User: A leucine on one of the target's helices sits in the middle of this site, with binder phenylalanines gathered around it. The target is HslV, an ATP-dependent protease subunit from FCB group bacteria, and the binder is a 65-residue minibinder.

Target: MKIRSTTILCLRYKGSVAIGGDGQVTFDDTVMKAKAVKIRKIYNDTILTGFAGAAADALALFERFEGKIEEYSGNLPRAAVELAKDWRTDKYLQKLEALLAVADKEHSLIISGTGEVVEPDDGILTIGSGGAYALAAARALVSIKPKLTAEEVVRKALNIAAEICVYTNDNITVESIQ

Starting binder: SRPLDLLRELREEFGADKVDYYIEFFTGGEPDFDDERSVFDLFESEDDLVRFAEILRRLLERERR

A model of the two together, with the target as the first chain:
């Protein structure tokens, strides 16, 4: 049985950062959930998070990440680097099939189950089944410098992904920080 | 069942609302502990449920500090 989870888009635009996700969870050909919420704010609402992957794996990654954020007093790049170090040396963690998108006022990162930390060049990152569609839509939108907020761009891009990806629906949740 | 009892124990110790929030957040489904099959169906396997419960305990214990 293959689980196709939520599409997540995180975008930096006009001095703010927003993260959004659709609500669909699909097992093989069956939609199991339409209104799932896979994004949240943490650390006194200063850090945006979103995830893709199996529930236990995503929880494991999230639990370790929160631990690092606390240990390094909210320093997102430092916490991500330290998590990646643990990942490379812990055989249990190397088996996790999950991705975590995280962002604060200054940095947006993907943390992967291979222990990689990736920061996008253009402030746009995606994970999940419809990620490529959302990324393309977001890049096209920002290229014309629309008079929209980061939240509005995220919502429009995810709606486009929902029109294309059978694993992405239009029940979209968006959170932002400034 | 024994795997499900791990989640029930967490609900008793840390509160049903808090535990069910994390289950719903990471599985995408609302748990119904009066229907054991429905709770198992939220996870890829019994092993995933057990792993989830073990990790959640560590998370909740840290939050309680």
């Amino acid at each position: 049985m293959k689980i196709r989870s939520t599409t997540i888009l995180c975008l930096r635009y006009k001095g703010s950062v927003a993260i959004g996700g659709d609500g669909q969870v699909t097992f093989d050909d069956t939609v199991m959930k339409a209104k799932a919420v896979k994004i949240r704010k943490i650390y006194n609402d200063t850090i945006l998070t979103g995830f893709a992957g199996a529930a236990a794996d995503a929880l494991a990654l999230f639990e370790r990440f929160e631990g690092k954020i606390e240990e390094y007093s909210g320093n997102l790049p430092r916490a991500a680097v330290e998590l990646a170090k643990d990942w490379r040396t812990d055989k249990y963690l190397q088996k996790l099939e999950a991705l975590l998108a995280v962002a604060d006022k200054e940095h947006s990162l993907i943390i992967s189950g291979t222990g990689e930390v990736v920061e996008p060049d253009d402030g746009i990152l995606t994970i999940g089944s419809g990620g490529a569609y959302a990324l393309a839509a977001a890049r096209a939108l920002v290229s014309i410098k629309p008079k929209l907020t980061a939240e509005e761009v995220v919502r429009k891009a995810l709606n486009i992904a929902a029109e294309i990806c059978v694993y992405t629906n239009d029940n979209i949740t968006v959170e932002s920080i400034q | 069942s024994r795997p499900l009892d791990l989640l029930r124990e967490l609900r008793e110790e840390f509160g049903a609302d808090k535990v069910d929030y994390y289950i719903e957040f990471f599985t995408g489904g609302e748990p119904d502990f009066d229907d054991e099959r429905s709770v198992f169906d939220l996870f890829e396997s019994e092993d995933d449920l057990v792993r989830f419960a073990e990790i959640l305990r560590r998370l909740l214990e840290r939050e309680r500090r």

What evidence do we have on edits to it?

Expert: Every structure and effect here is predicted, and none comes from a binding measurement. Each round is compared with the working design, the best one so far.

User: The binder's loop residue Glu44 rests against target Ile3. Would E44Y hurt how it sticks?

Expert: Yes, it's predicted to hurt, so Glu44 stays. Tyrosine still lies against Ile3, but its ring finds no new partner. The contacts don't explain the loss.

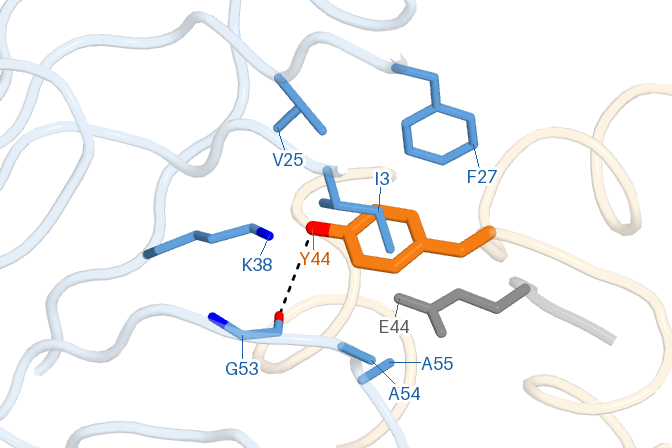
E44Y near target Ile3, Val25 and Phe27, with the old side chain gray, the new one orange and target residues blue. In every panel, a dashed line is a polar contact in that particular model; a bond that most other predictions lack is treated as absent in the text.

User: Binder Phe25, in helix 2, covers target Val37 through Arg40 and Phe51, while loop residue Glu30 grazes target Lys33. How does F25L/E30R affect recognition?

Expert: Predicted recognition looks essentially the same, and neither edit is kept. Leu25 retains only Arg40, and Arg30 has no steady partner. Binder Phe43 and Glu44 pick up target Ala55 and Ala54, which may compensate.

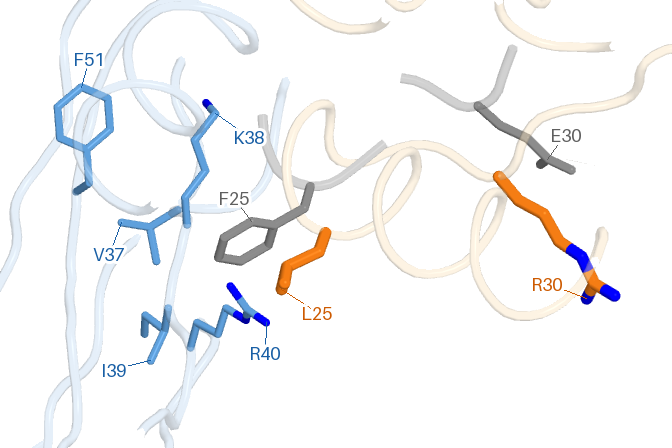
F25L/E30R, with target Val37, Lys38, Ile39, Arg40 and Phe51.

User: Binder Arg58, in helix 4, sits near the similarly charged target Arg64. Should R58H go into affinity maturation?

Expert: It's optional; predicted binding seems unaffected, so Arg58 remains. Histidine removes the like-charge pairing but makes no lasting contact. Elsewhere, new backbone hydrogen bonds to target Lys33 may offset lost packing around binder Phe25.

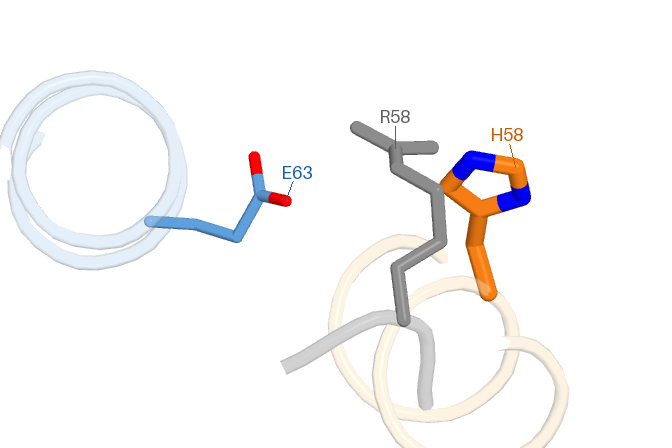
R58H beside target Glu63.

User: I'm thinking about Y22F/E63S. Binder Tyr22, in helix 2, leans on target Arg40, and binder Glu63, in helix 4, is close to target Glu66. Worth it?

Expert: Probably not; binding is predicted to fall, and the pair is dropped. Phe22 hardly reaches Arg40, and Ser63 has no steady contact. Arg40 may prefer a polar neighbour, though the edits' effects can't be separated here.

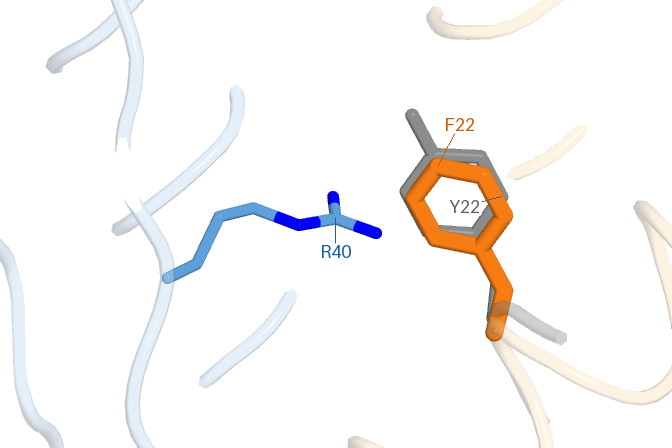
Y22F beside target Arg40.

User: Binder Phe26, in helix 2, nestles among target Phe51, Ala55, Ala58, Leu59 and Phe62. Binder Ile55, in helix 4, meets target Leu59, Ala60 and Glu63. Would F26A/I55R hurt?

Expert: Yes, weaker binding is predicted, so both stay as they were. The binder shifts, with Ala26 touching only Ala55. Arg55 lies on Leu59 and Ala60 and hydrogen-bonds to target Tyr92. Emptying the hydrophobic pocket is a plausible cause, but the bulky arginine could contribute.

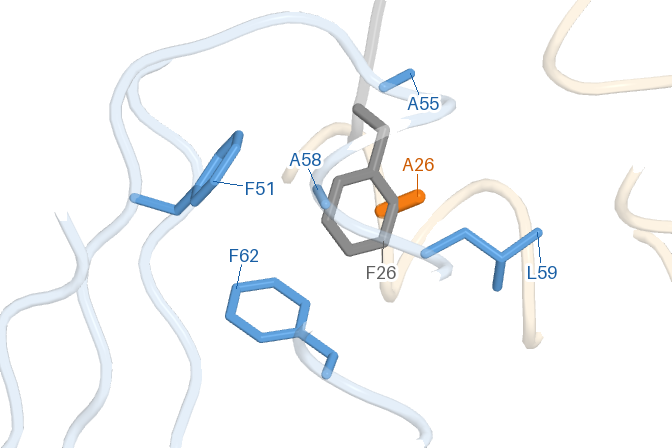
F26A among target Phe51, Ala55, Ala58, Leu59 and Phe62.

User: Help me understand I55V alone, at that same binder position over target Leu59, Ala60 and Glu63.

Expert: Recognition improves in the prediction, and Val55 enters the working design. It keeps the same partners with one carbon fewer. The contacts alone give no reason, but a shorter branched side chain may let the helices settle together more easily.

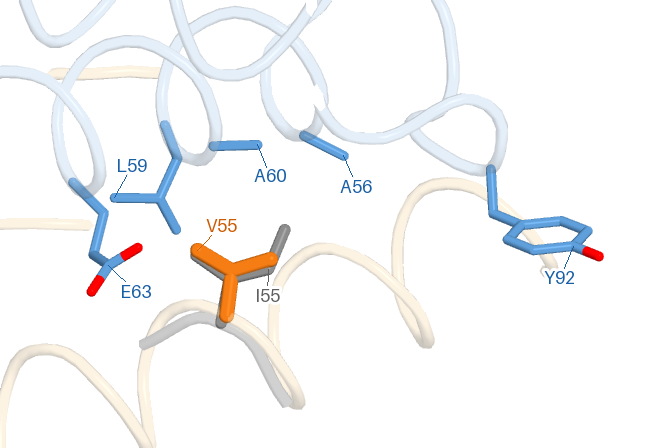
I55V with target Ala56, Leu59, Ala60, Glu63 and Tyr92.

User: Binder Asp41, in helix 3, just brushes target Phe27. Should D41M go into maturation?

Expert: No; it seems to undermine predicted binding badly, so Asp41 stays. Methionine only skims target Met32 and Lys33. That doesn't account for so large a loss; perhaps the aspartate supports the binder's local shape.

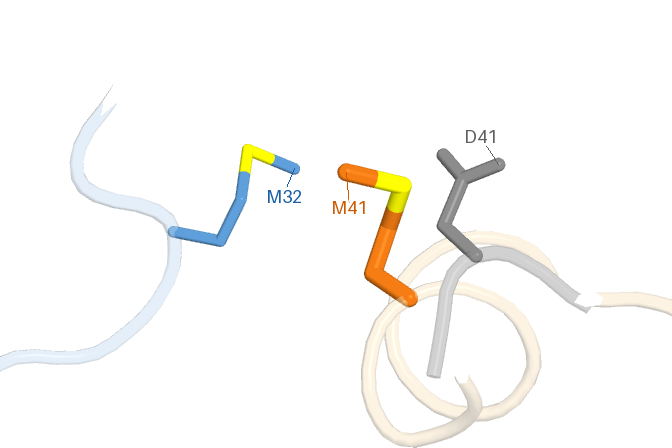
D41M near target Met32.

User: Binder Glu12, in helix 1, has no steady target contact, and Tyr22 now only grazes target Arg40. Is E12D/Y22E worth it?

Expert: Probably, yes. A large gain in binding is predicted, and both edits join the working design. Glu22 forms a salt bridge with Arg40, Asp12 remains unengaged, and binder Arg58 settles against target Glu63. Pairing opposite charges at Arg40 is the likeliest explanation, although neither edit is tested alone.

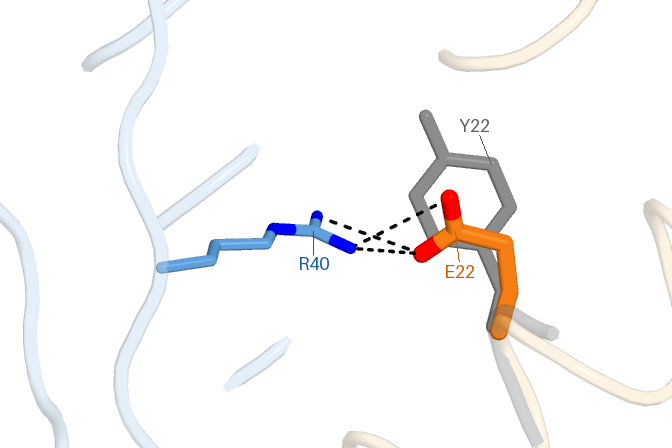
Y22E beside target Arg40.

User: Binder Glu63 still sits near the negative charge of target Glu66. Would E63G hurt?

Expert: No, likely no real effect on predicted binding, and Glu63 is retained. Glycine makes no steady contact, so the repulsion it removes may be minor. That also hints that Y22F drove the loss with Y22F/E63S, though serine and glycine aren't equivalent.

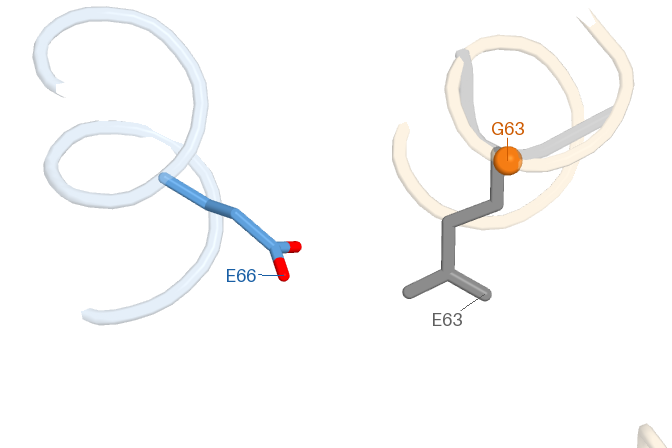
E63G near target Glu66.

User: In binder helix 4, Asp48 scarcely reaches target Ala56, and Val55 rests on target Leu59, Ala60 and Glu63. What does D48E/V55T do to recognition?

Expert: It's predicted to improve, and both edits are carried forward. Glu48 lies against Ala56 and hydrogen-bonds to the backbone of target Ala55 and Ala56. Thr55, shaped much like valine, keeps the same partners. The longer acid plausibly reaches backbone amides exposed at the start of the target helix, but threonine may share the credit.

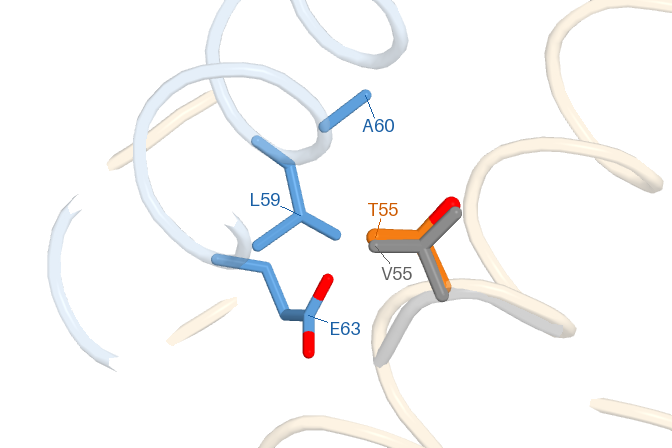
V55T with target Leu59, Ala60 and Glu63.

User: Also in helix 4, binder Arg51 lies on target Ala56 and forms a salt bridge with Asp57, while binder Leu56 has only a glancing contact with target Leu59. Should R51V/L56F go into maturation?

Expert: No; predicted binding drops sharply, and the working design is unchanged. Val51 loses the salt bridge and hardly meets Ala56. Phe56 does press on target Leu59, but neighbouring contacts rearrange, with binder Phe26 leaving target Ala55. The lost charge pair, crowding by the new ring, or both could be responsible.

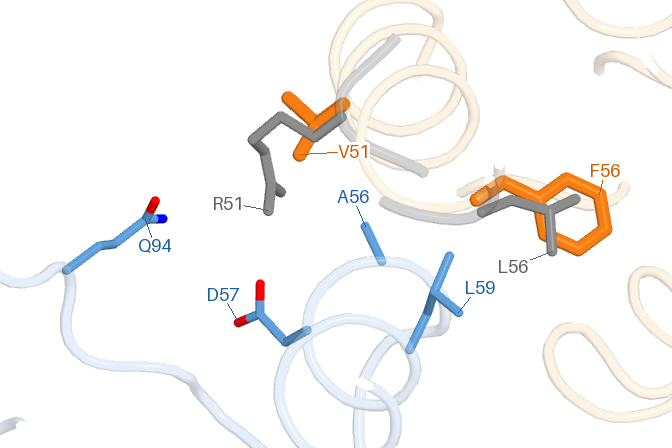
R51V/L56F with target Ala56, Asp57, Leu59 and Gln94.

User: The binder's own Leu59, in helix 4, sits against target Phe62 and Glu63. Is L59E worth it?

Expert: Probably not; binding is predicted to fall steeply, so the leucine stays. The variant has no reliably modelled placement, leaving its contacts unknown. Presumably a carboxylate is unwelcome between an aromatic ring and another acid.

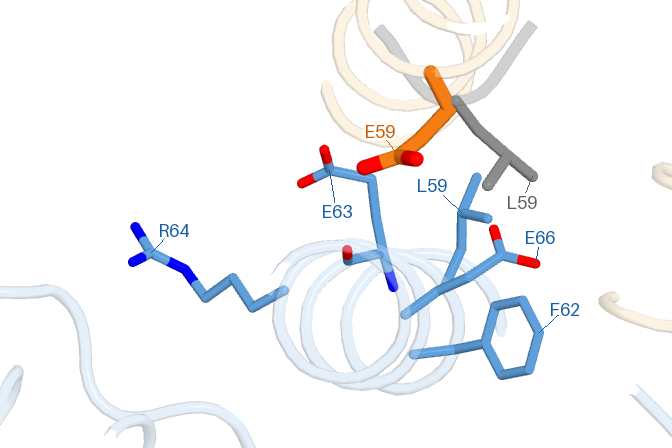
L59E laid onto the earlier design's pose, with target Leu59, Phe62, Glu63, Arg64 and Glu66.

User: In the binder's loops, Gly28 lightly touches target Val25, Lys33, Ala36 and Lys38, and Glu44 still rests on Ile3. Would G28L/E44W hurt?

Expert: Yes, it's predicted to hurt a great deal, and both are discarded. Yet Leu28 packs against Val25, Ala36 and Lys38 and makes a backbone hydrogen bond to Lys33, while Trp44 covers target Met1 and Ile3. The added contacts don't explain the loss. The loop may need glycine's flexibility, and E44Y already argues against a ring at 44.

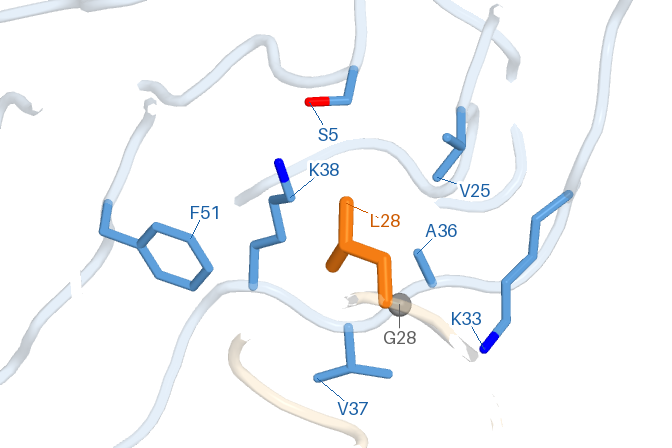
G28L with target Val25, Lys33, Ala36, Val37 and Lys38.

User: Binder Thr27, in helix 2, skims target Val25, Lys38 and Ala55. How would T27S change recognition?

Expert: It looks essentially the same in the prediction, so Thr27 remains. Serine still brushes Lys38 and Ala55, and binder Phe43 gains contact with Ala55. Threonine's methyl group apparently contributes little.

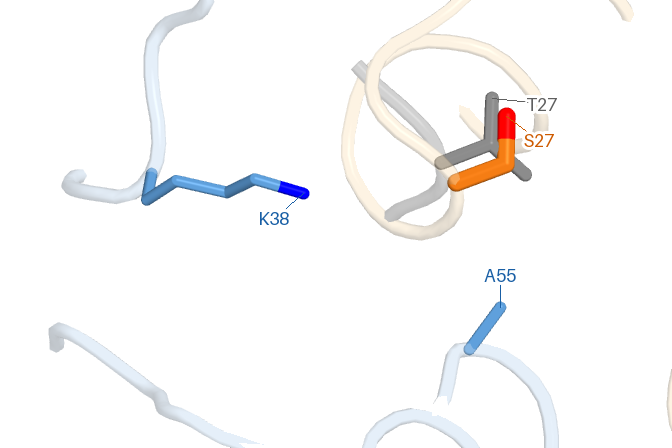
T27S near target Lys38 and Ala55.

User: Binder Glu44 touches target Ile3, and Glu48 hydrogen-bonds to the backbone of target Ala55 and Ala56. Should E44Q/E48M go into maturation?

Expert: No; it seems to undermine predicted binding severely, and neither edit is kept. Gln44 loses Ile3. Met48 lies on Ala56 and Asp57 but cannot replace the hydrogen bonds, and binder Phe26 loses target Phe51 and Ala55. Losing the backbone anchor probably matters, though the edit at 44 may too.

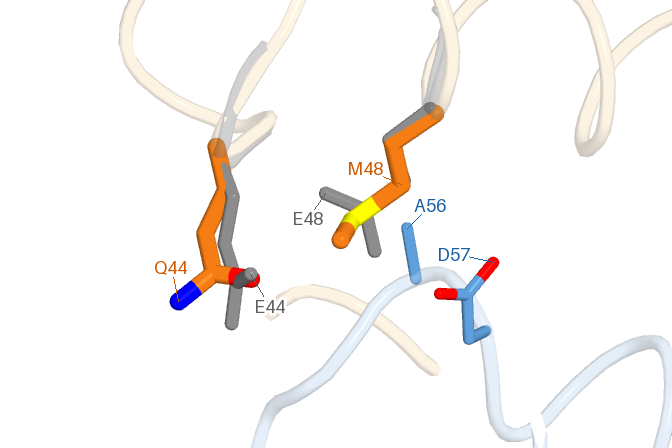
E48M/E44Q near target Ala56 and Asp57, with the old binder laid onto the new pose.

User: Which design comes out best overall?

Expert: The one carrying E12D/Y22E/D48E/I55T, with position 55 changed by way of valine. It is predicted to bind far better than the start, with a confidently modelled interface.

Final binder: SRPLDLLRELRDEFGADKVDYEIEFFTGGEPDFDDERSVFDLFESEDELVRFAETLRRLLERERR

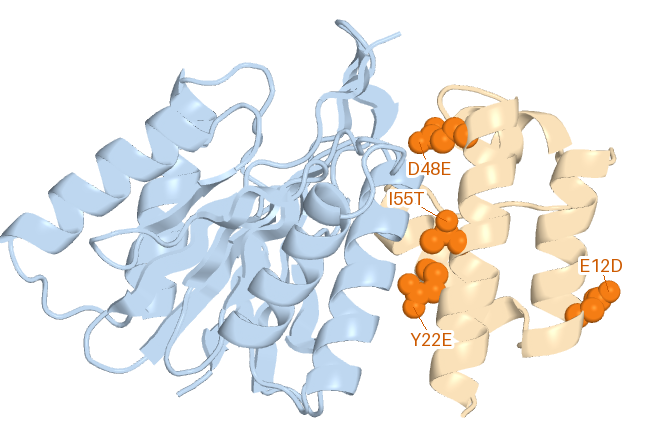
The final complex, with the target pale blue, the binder pale orange and side chains that differ from the start as orange spheres.

User: So what does this target want from a binder?

Expert: The predictions favor a hydrophobic centre bordered by well-placed charges. Binder Phe26 fills the pocket around target Phe51, Leu59 and Phe62, Phe52 covers target Ala55, Ala56 and Leu59, and binder Leu59 supplies nonpolar contact with Phe62. Phe25 spans target Val37 through Arg40, though a variant with leucine there holds level. Position 55 suits a small branched residue, valine or threonine.

Around that centre, they favor binder Glu22 opposite target Arg40, Glu48 reaching the backbone of target Ala55 and Ala56, and Arg51 opposite target Asp57, all on evidence from paired edits. Binder Arg58 and Arg62 pair with target Glu63, though 58 tolerates histidine in an earlier design. Binder positions 27 and 63 also have some latitude.

The predictions argue for keeping binder Asp41, Glu44 and probably Gly28, and against an acid at 59 or a hollowed-out 26. Avoid adding bulk to the loops merely to touch more of the target, since those extra contacts come with weaker predicted binding.